Student: The target is a putative transcriptional regulator from Neorhizobium, possibly just one domain of it: MATLRINIATASDIIADFEASRNPGKPTYSFATWQDLHAALTPNRVAILAAMKNRGGMTMREVSRLVKRDFRPVHADLAGLLKIGLLDRHEAGVIFPYTDVHIDISDISKAA

The starting nanobody, numbered sequentially along its chain, is: QVQLVESGGGSVQAGGSLRLSCAASGSTFIIFLMGWFRQAPGKEREGVAALVASSGSTYYANSVKGRFTVSLDNAKNTVYLQMNSLKPEDTALYYCAAVVIIRFGGDHGVFVEYWGQGTQVTVSA

Backbone model:
């Protein structure tokens, strides 16, 4: 498993990076805008990702127990994270298949 | 997740041809861009070719223009690199990279970049 890089990048940014061979060579997850990142990565959802890293597949109820929150709101957070592709389905339930996550906002002036 | 699996590497004499394939599989996704990179021992990784899926626009390193052709089969989620007139300096580990779009309502979506494990190309004099 590897570290996931989360950043902000437009379609034009991504094309330009490929043209210039500026690819990082690691898994990268890019929101198009700050607003999308802010809406998706709530404190509760970030806490879920932080708890799930390095753990393999688990049931949604196991996640609820791990973060010590009620099942219904955790289930809603997990469904949201699955929908945007930050979590994957797994035979045992859900998985965050990374050892760590780095959020890179060095381009925040571009996003504002 | 999306998995990328390269194939088609091997050994060939100078002047020969090889066709690399990179198949993308996994959860629901839309391919935005796919490309090829290579790394020879002791050298930095360099971009070789790329294709933007929606426009069909292609990009090539100067060292491969006229000899290599990148193409995409959307139905199979597979990108190809046709390598002709191969030279010993084309010897490298060739990696596939793909950027996919995951949409979640309205105009909202994310770009996710994936990499394959690489396939070796060896060109003998």
């Amino acid at each position: 498993m590897a570290t996931l890089r989360i950043n902000i990048a437009t379609a034009s940014d991504i094309i330009a990076d490929f043209e210039a061979s500026r690819n990082p060579g690691k898994p990268t997850y890019s929101f198009a805008t700050w607003q999308d990142l802010h809406a998706a990565l709530t404190p509760n959802r970030v806490a879920i990702l932080a708890a799930m890293k390095n753990r393999g597949g688990m049931t949604m109820r196991e996640v609820s127990r791990l973060v010590k929150r009620d099942f219904r709101p955790v289930h809603a957070d997990l469904a949201g994270l699955l929908k945007i592709g930050l979590l994957d389905r797994h035979e045992a339930g859900v998985i965050f298949p990374y050892t760590d996550v780095h959020i890179d906002i060095s381009d925040i002036s571009k996003a504002a | 997740q999306v998995q990328l699996v390269e194939s088609g590497g091997g050994s060939v004499q100078a002047g020969g041809s090889l066709r690399l394939s990179c198949a993308a599989s996994g959860s629901t996704f839309i391919i935005f861009l796919m490309g090829w990179f290579r790394q020879a021992p002791g050298k930095e990784r360099e971009g070789v070719a790329a294709l933007v899926a929606s426009s069909g626009s292609t990009y090539y390193a100067n060292s491969v223009k006229g000899r290599f052709t990148v193409s995409l089969d959307n139905a199979k989620n597979t990108v190809y690199l046709q390598m002709n007139s191969l030279k010993p300096e084309d010897t490298a580990l060739y990696y596939c990279a793909a950027v996919v779009i995951i949409r979640f309502g309205g105009d909202h979506g994310v770009f996710v970049e994936y990499w394959g494990q690489g396939t070796q190309v060896t060109v003998s004099a």

Tutor: All structures and binding effects here are computational predictions, with no experimental measurements behind them.

Student: What does I102S/F111Y do in the binder's CDR3? I102 grazes target K83, I84 and G85, while F111 rests against target A11 and I14 and shares a backbone hydrogen bond with target S30.

Tutor: The variant ranks worse, so the start remains the working design. Y111 keeps those contacts, but S102 has no steady partner. Added hydroxyls may suit these nonpolar surfaces poorly, though either substitution could be responsible.

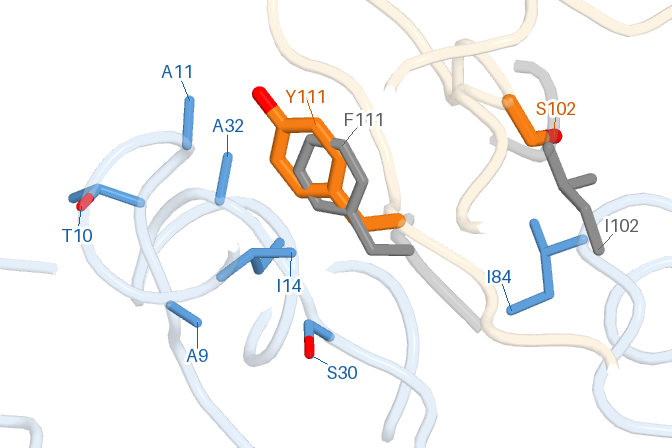
F111Y and I102S near target A11, I14, S30 and I84, with old side chains gray, new ones orange and target residues blue. In every panel, a dashed line is a polar contact in that particular model; the text goes by what most predictions agree on, which may be fewer bonds.

Student: And V110I/F111N? Binder V110 lies along the target strand at Y29, S30 and F31.

Tutor: Predicted affinity decreases sharply. I110 loses target S30, and N111 loses target A11 while keeping its backbone bond. A small polar amide probably covers this hydrophobic patch less well than a ring.

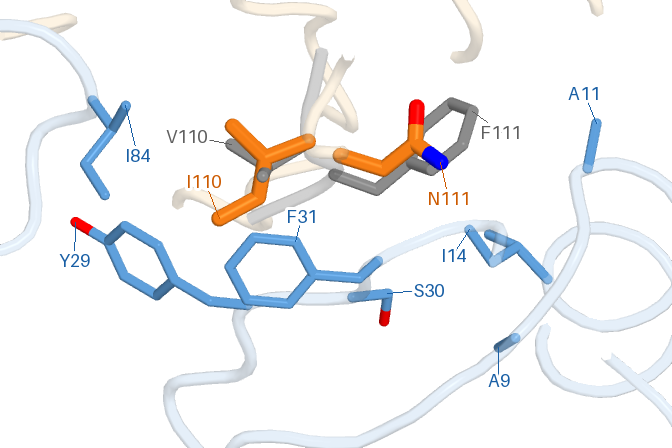
F111N and V110I with target A11, I14, Y29, S30 and F31.

Student: What about V110A alone, shortening that side chain on the strand?

Tutor: It scores above the start and becomes the working design. A110 touches only target Y29, but binder F104 now reaches target F31, and binder G109 gains a backbone hydrogen bond with target A32. The smaller residue may let the loop settle differently.

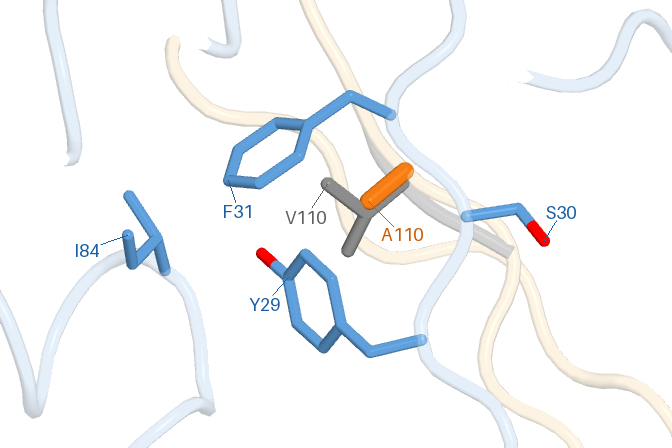
V110A beside target Y29, S30, F31 and I84.

Student: Binder F104 now contacts target F31 and I84, and its backbone bonds to target K83. How does F104Y fare?

Tutor: It is predicted to be harmless, but no gain, so F104 stays. Y104 leans on target K83 and I84, away from F31, and the backbone bond to target A32 disappears. Either ring seems acceptable here.

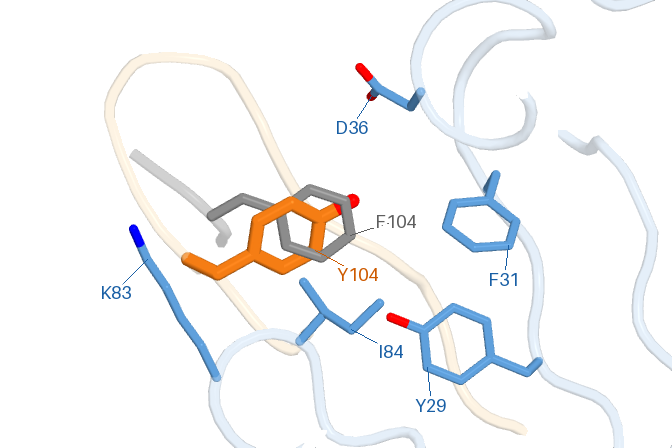
F104Y among target Y29, F31, D36, K83 and I84.

Student: How about R103P/G109M/A110V? Binder R103 has no steady contact, G109 bonds through its backbone to target A32 and D36, and A110 touches target Y29.

Tutor: The score is about level, and the working design stands. P103 and M109 only brush the target. V110 adds target F31 and I84, and binder F104 gains target A39 and A40, perhaps offsetting the backbone bonds lost at binder position 109.

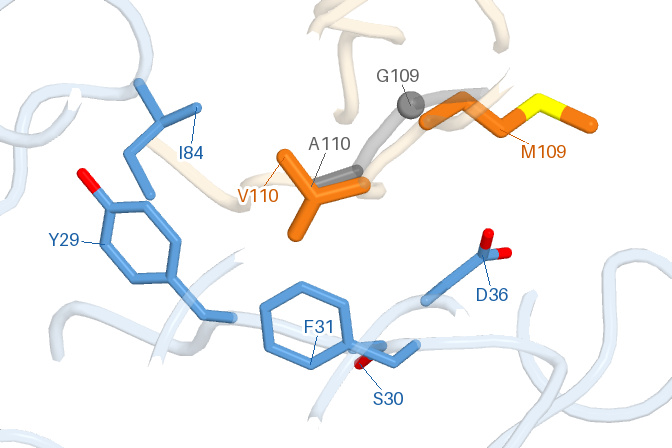
A110V and G109M with target Y29, F31, D36 and I84.

Student: What happens with V52I/A110V? Binder V52, in CDR2, touches I15 on a target helix, and A110 touches target Y29.

Tutor: That variant is inferior by the score. I52 still meets target I15, while V110 returns to its starting contacts, and the links from binder F104 to target F31 and binder G109 to target A32 vanish. It probably just undoes the earlier gain.

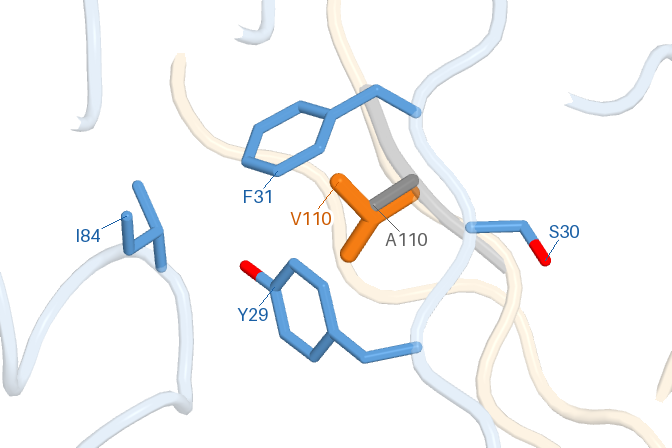
A110V against target Y29, S30, F31 and I84.

Student: And R103P/A110V, changing the binder's uninvolved arginine and the alanine on target Y29?

Tutor: It ranks about the same, so neither is kept. V110 again reaches target F31 and I84, and binder F104 reaches target A39 and A40. Proline hardly touches the target, but its restricted backbone may shape the loop to accommodate valine.

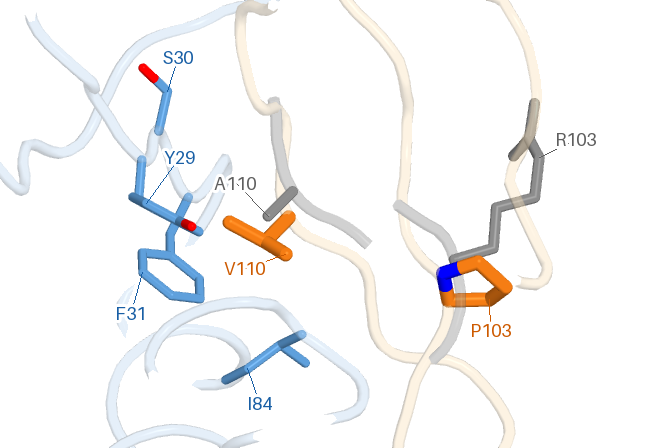
A110V and R103P with target Y29, S30, F31 and I84.

Student: In the binder's CDR1, F32 covers target A11, I14 and I15, and L33 meets target I15 and F18. What does F32G/L33Y do?

Tutor: It scores far below the working design. Y33 keeps leucine's partners, but G32 makes no steady contact. Uncovering the helix's hydrophobic face is the likely cost, although tyrosine's bulk could contribute.

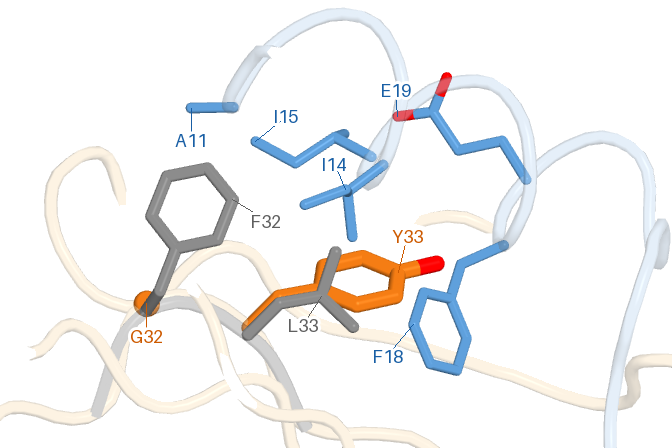
L33Y and F32G along target A11, I14, I15 and F18.

Student: What about H108Y/G109M/F111I? Binder H108 hydrogen-bonds to target D36, G109 bonds to target A32 and D36, and F111 covers target A11 and I14.

Tutor: The combination is predicted to be very harmful. Y108 loses its hold, and M109 skims the surface without glycine's backbone bonds, though I111 keeps its predecessor's partners. Losing the polar links around target D36 may matter, as may losing the ring at binder position 111.

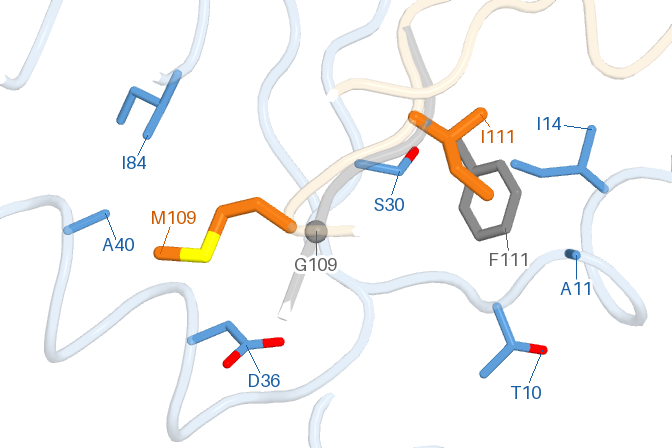
F111I and G109M with target A11, I14, S30, D36 and A40.

Student: And A110Y/F111Y, at the binder residues touching target Y29 and target A11 and I14, respectively?

Tutor: This one ranks far worse. Y110 extends to target F31 and I84, and Y111 keeps the old contacts, but binder F104 loses target F31 and binder I102 loses target I84. The large ring at 110 may displace its neighbours, and the hydroxyl at 111 remains suspect.

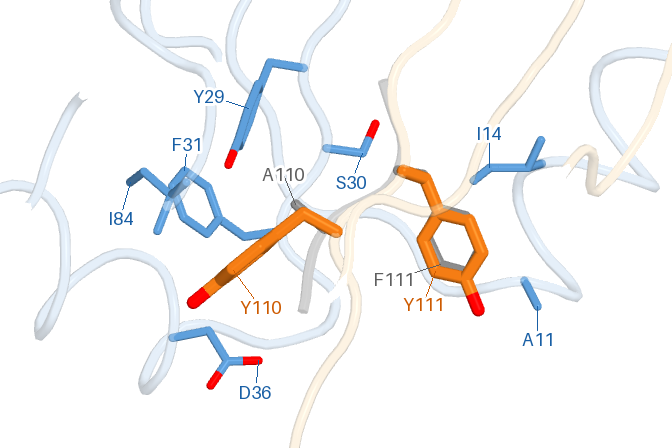
F111Y and A110Y with target A11, I14, Y29, F31 and I84.

Student: How does V99T/G109I compare? Binder V99, in CDR3, contacts target I14 and F18, and G109 holds target A32 and D36 through its backbone.

Tutor: Predicted affinity is essentially unchanged, and neither carries forward. T99 loses target F18, while I109 preserves both backbone bonds and adds packing against target A32. These effects may cancel; evidently the model has room for a side chain at 109.

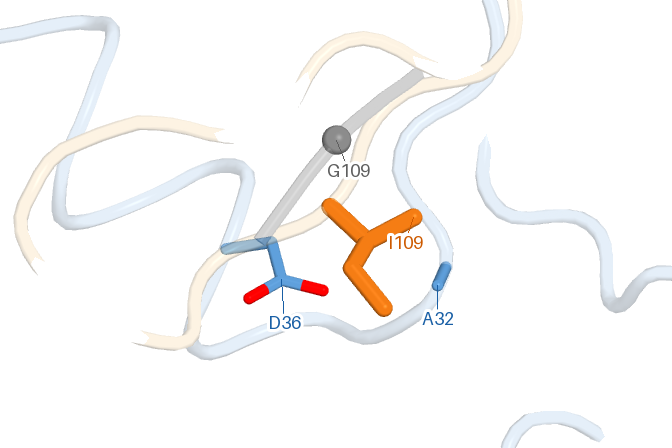
G109I beside target A32 and D36.

Student: What of V52I/A110V/E113K? Binder V52 touches target I15, and A110 target Y29. E113, in CDR3, contacts target F18 and T28, hydrogen-bonds to target N23, and pairs backbones with T28.

Tutor: It scores level with the working design, which stays. K113 retains only the target T28 interactions, and I52 and V110 sit as before. Since V52I/A110V alone ranks worse, lysine appears to compensate, though its contacts don't show how.

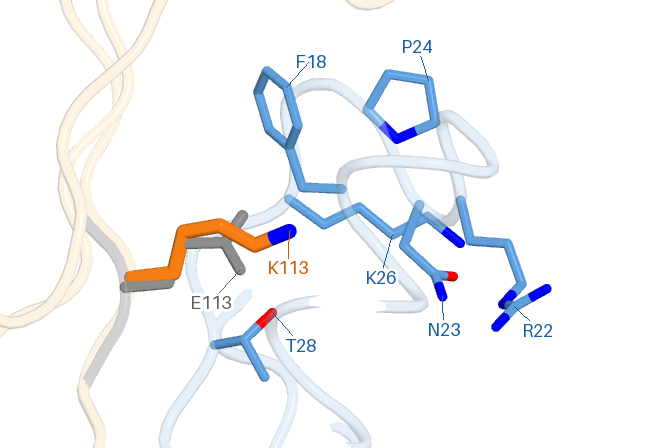
E113K near target F18, N23, K26 and T28.

Student: And A50W/G109M? Binder A50, in CDR2, scarcely reaches target F18, and G109 has its backbone bonds to target A32 and D36.

Tutor: Predicted affinity increases, and both enter the working design. W50 spreads across target I15, F18 and E19, while M109 keeps the backbone bonds and rests against target A32. Tryptophan plausibly fills space beside the helix, but neither substitution appears alone, so the credit stays shared.

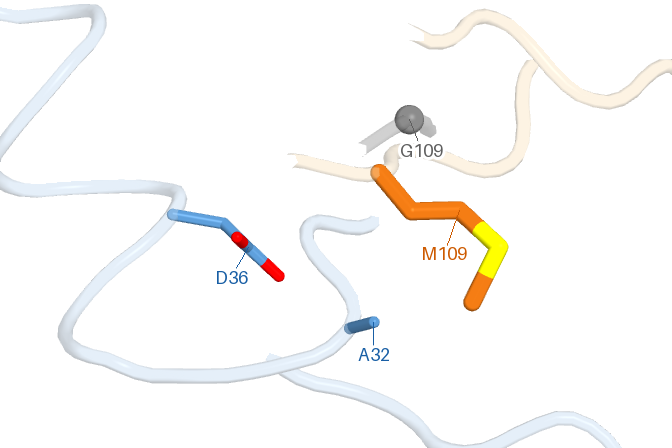
G109M next to target A32 and D36.

Student: What does H108E/M109Y/F111T do? Binder H108 bonds to target D36 and touches A39, M109 holds target A32 and D36, and F111 covers target A11 and I14.

Tutor: The variant is markedly inferior by the score. E108 puts a negative charge beside target D36. Y109 bonds to the backbone of target A11 but loses methionine's backbone bonds, and T111 keeps only its bond to target S30. Repulsion and lost hydrophobic cover probably both contribute.

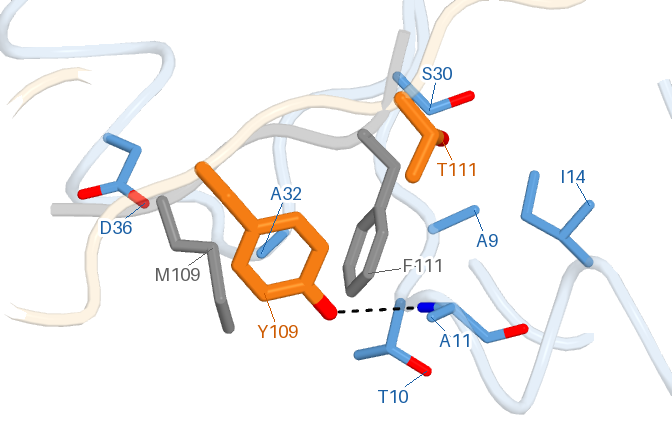
F111T and M109Y with target A11, I14, S30, A32 and D36.

Student: How about V112P/E113L? Binder V112 touches target Y29, and E113 contacts target F18 and T28, with a backbone bond to T28.

Tutor: The pair is predicted to be harmless, without improving anything, and is not kept. P112 and L113 preserve those same contacts, suggesting that glutamate's charge is dispensable.

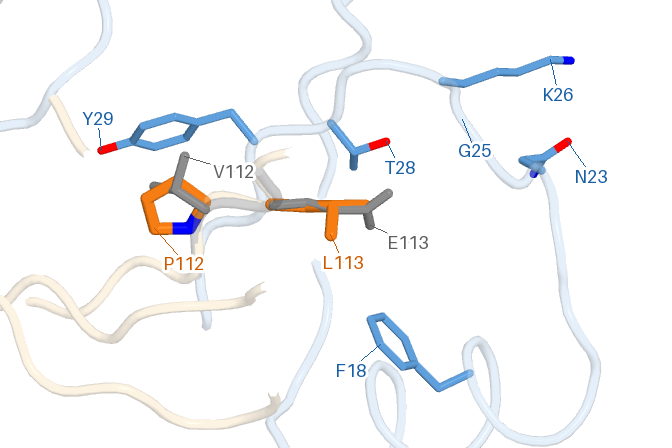
E113L and V112P with target F18, T28 and Y29.

Student: And V52G, at the binder valine against target I15?

Tutor: It scores below the working design. G52 has no steady contact, although binder L33 picks up target I15. This single substitution suggests that a side chain here is useful, for covering the helix or steadying CDR2.

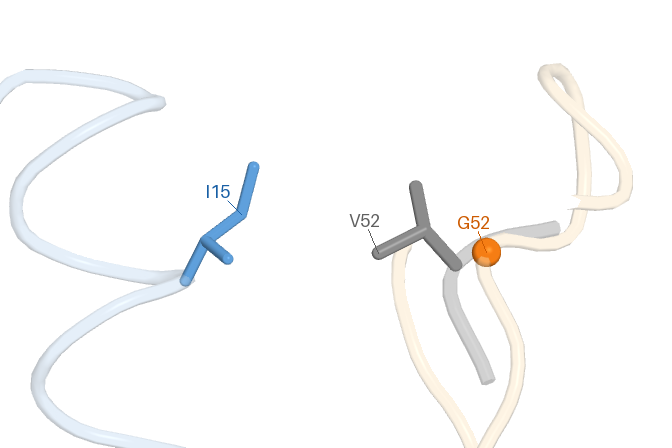
V52G facing target I15.

Student: What about R103P/A110V/E113K? Binder R103 has no steady partner, A110 now touches target Y29 and F31, and E113 contacts target F18 and T28.

Tutor: It ranks better and becomes the working design. P103 grazes target K83, and V110 adds target I84. K113 keeps the backbone bond to target T28 while forming a salt bridge with target D17 and a hydrogen bond to target S21. That charge pairing is a plausible benefit, but it is absent in the earlier lysine variant, and the three substitutions aren't separated here.

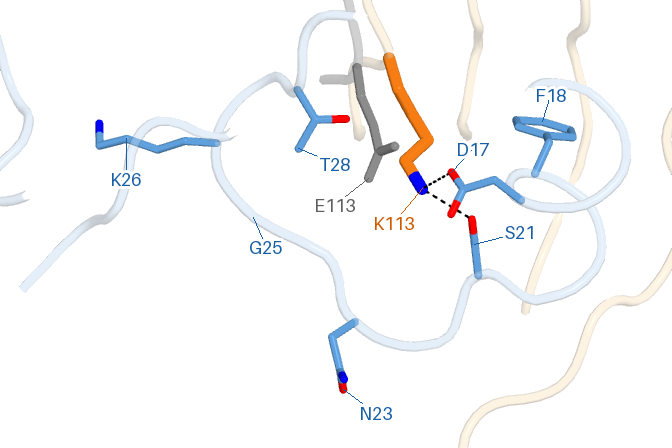
E113K among target D17, F18, S21 and T28.

Student: Which design is best overall?

Tutor: This one, which ranks far better than the start and has a confidently predicted interface. It carries A50W/R103P/G109M/E113K, with position 110 back at valine: QVQLVESGGGSVQAGGSLRLSCAASGSTFIIFLMGWFRQAPGKEREGVAWLVASSGSTYYANSVKGRFTVSLDNAKNTVYLQMNSLKPEDTALYYCAAVVIIPFGGDHMVFVKYWGQGTQVTVSA

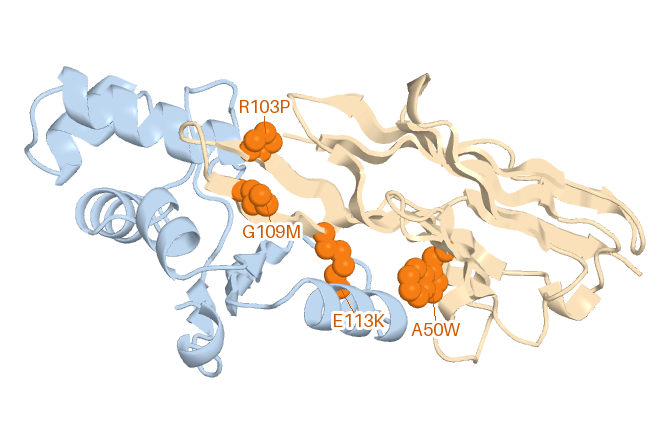
The final complex, with the target pale blue, the binder pale orange and side chains that differ from the start as orange spheres.

Student: So what does this target want from a binder?

Tutor: The predictions favor broad hydrophobic cover of the target helix at A11, I14, I15 and F18. Binder F32, L33, W50, V99 and F111 supply it in the final design, and valine at 52 is preferred to glycine. Every variant replacing F111 ranks worse, though always alongside other substitutions.

They also favor CDR3 running along the target strand, with backbone bonds from binder 111 to target S30 and binder 113 to target T28. An aromatic residue at binder 104 suits the surface near target I84. Binder 110 does best small, as alanine or as valine alongside P103, while 109 can take methionine or isoleucine. For polar contacts, they favor binder H108 facing target D36 and K113 within reach of target D17.

The choices to avoid, judging mostly from combined substitutions, are glycine at binder 32 or 52, small polar residues at 111, a bulky ring at 110, and a negative charge facing target D36.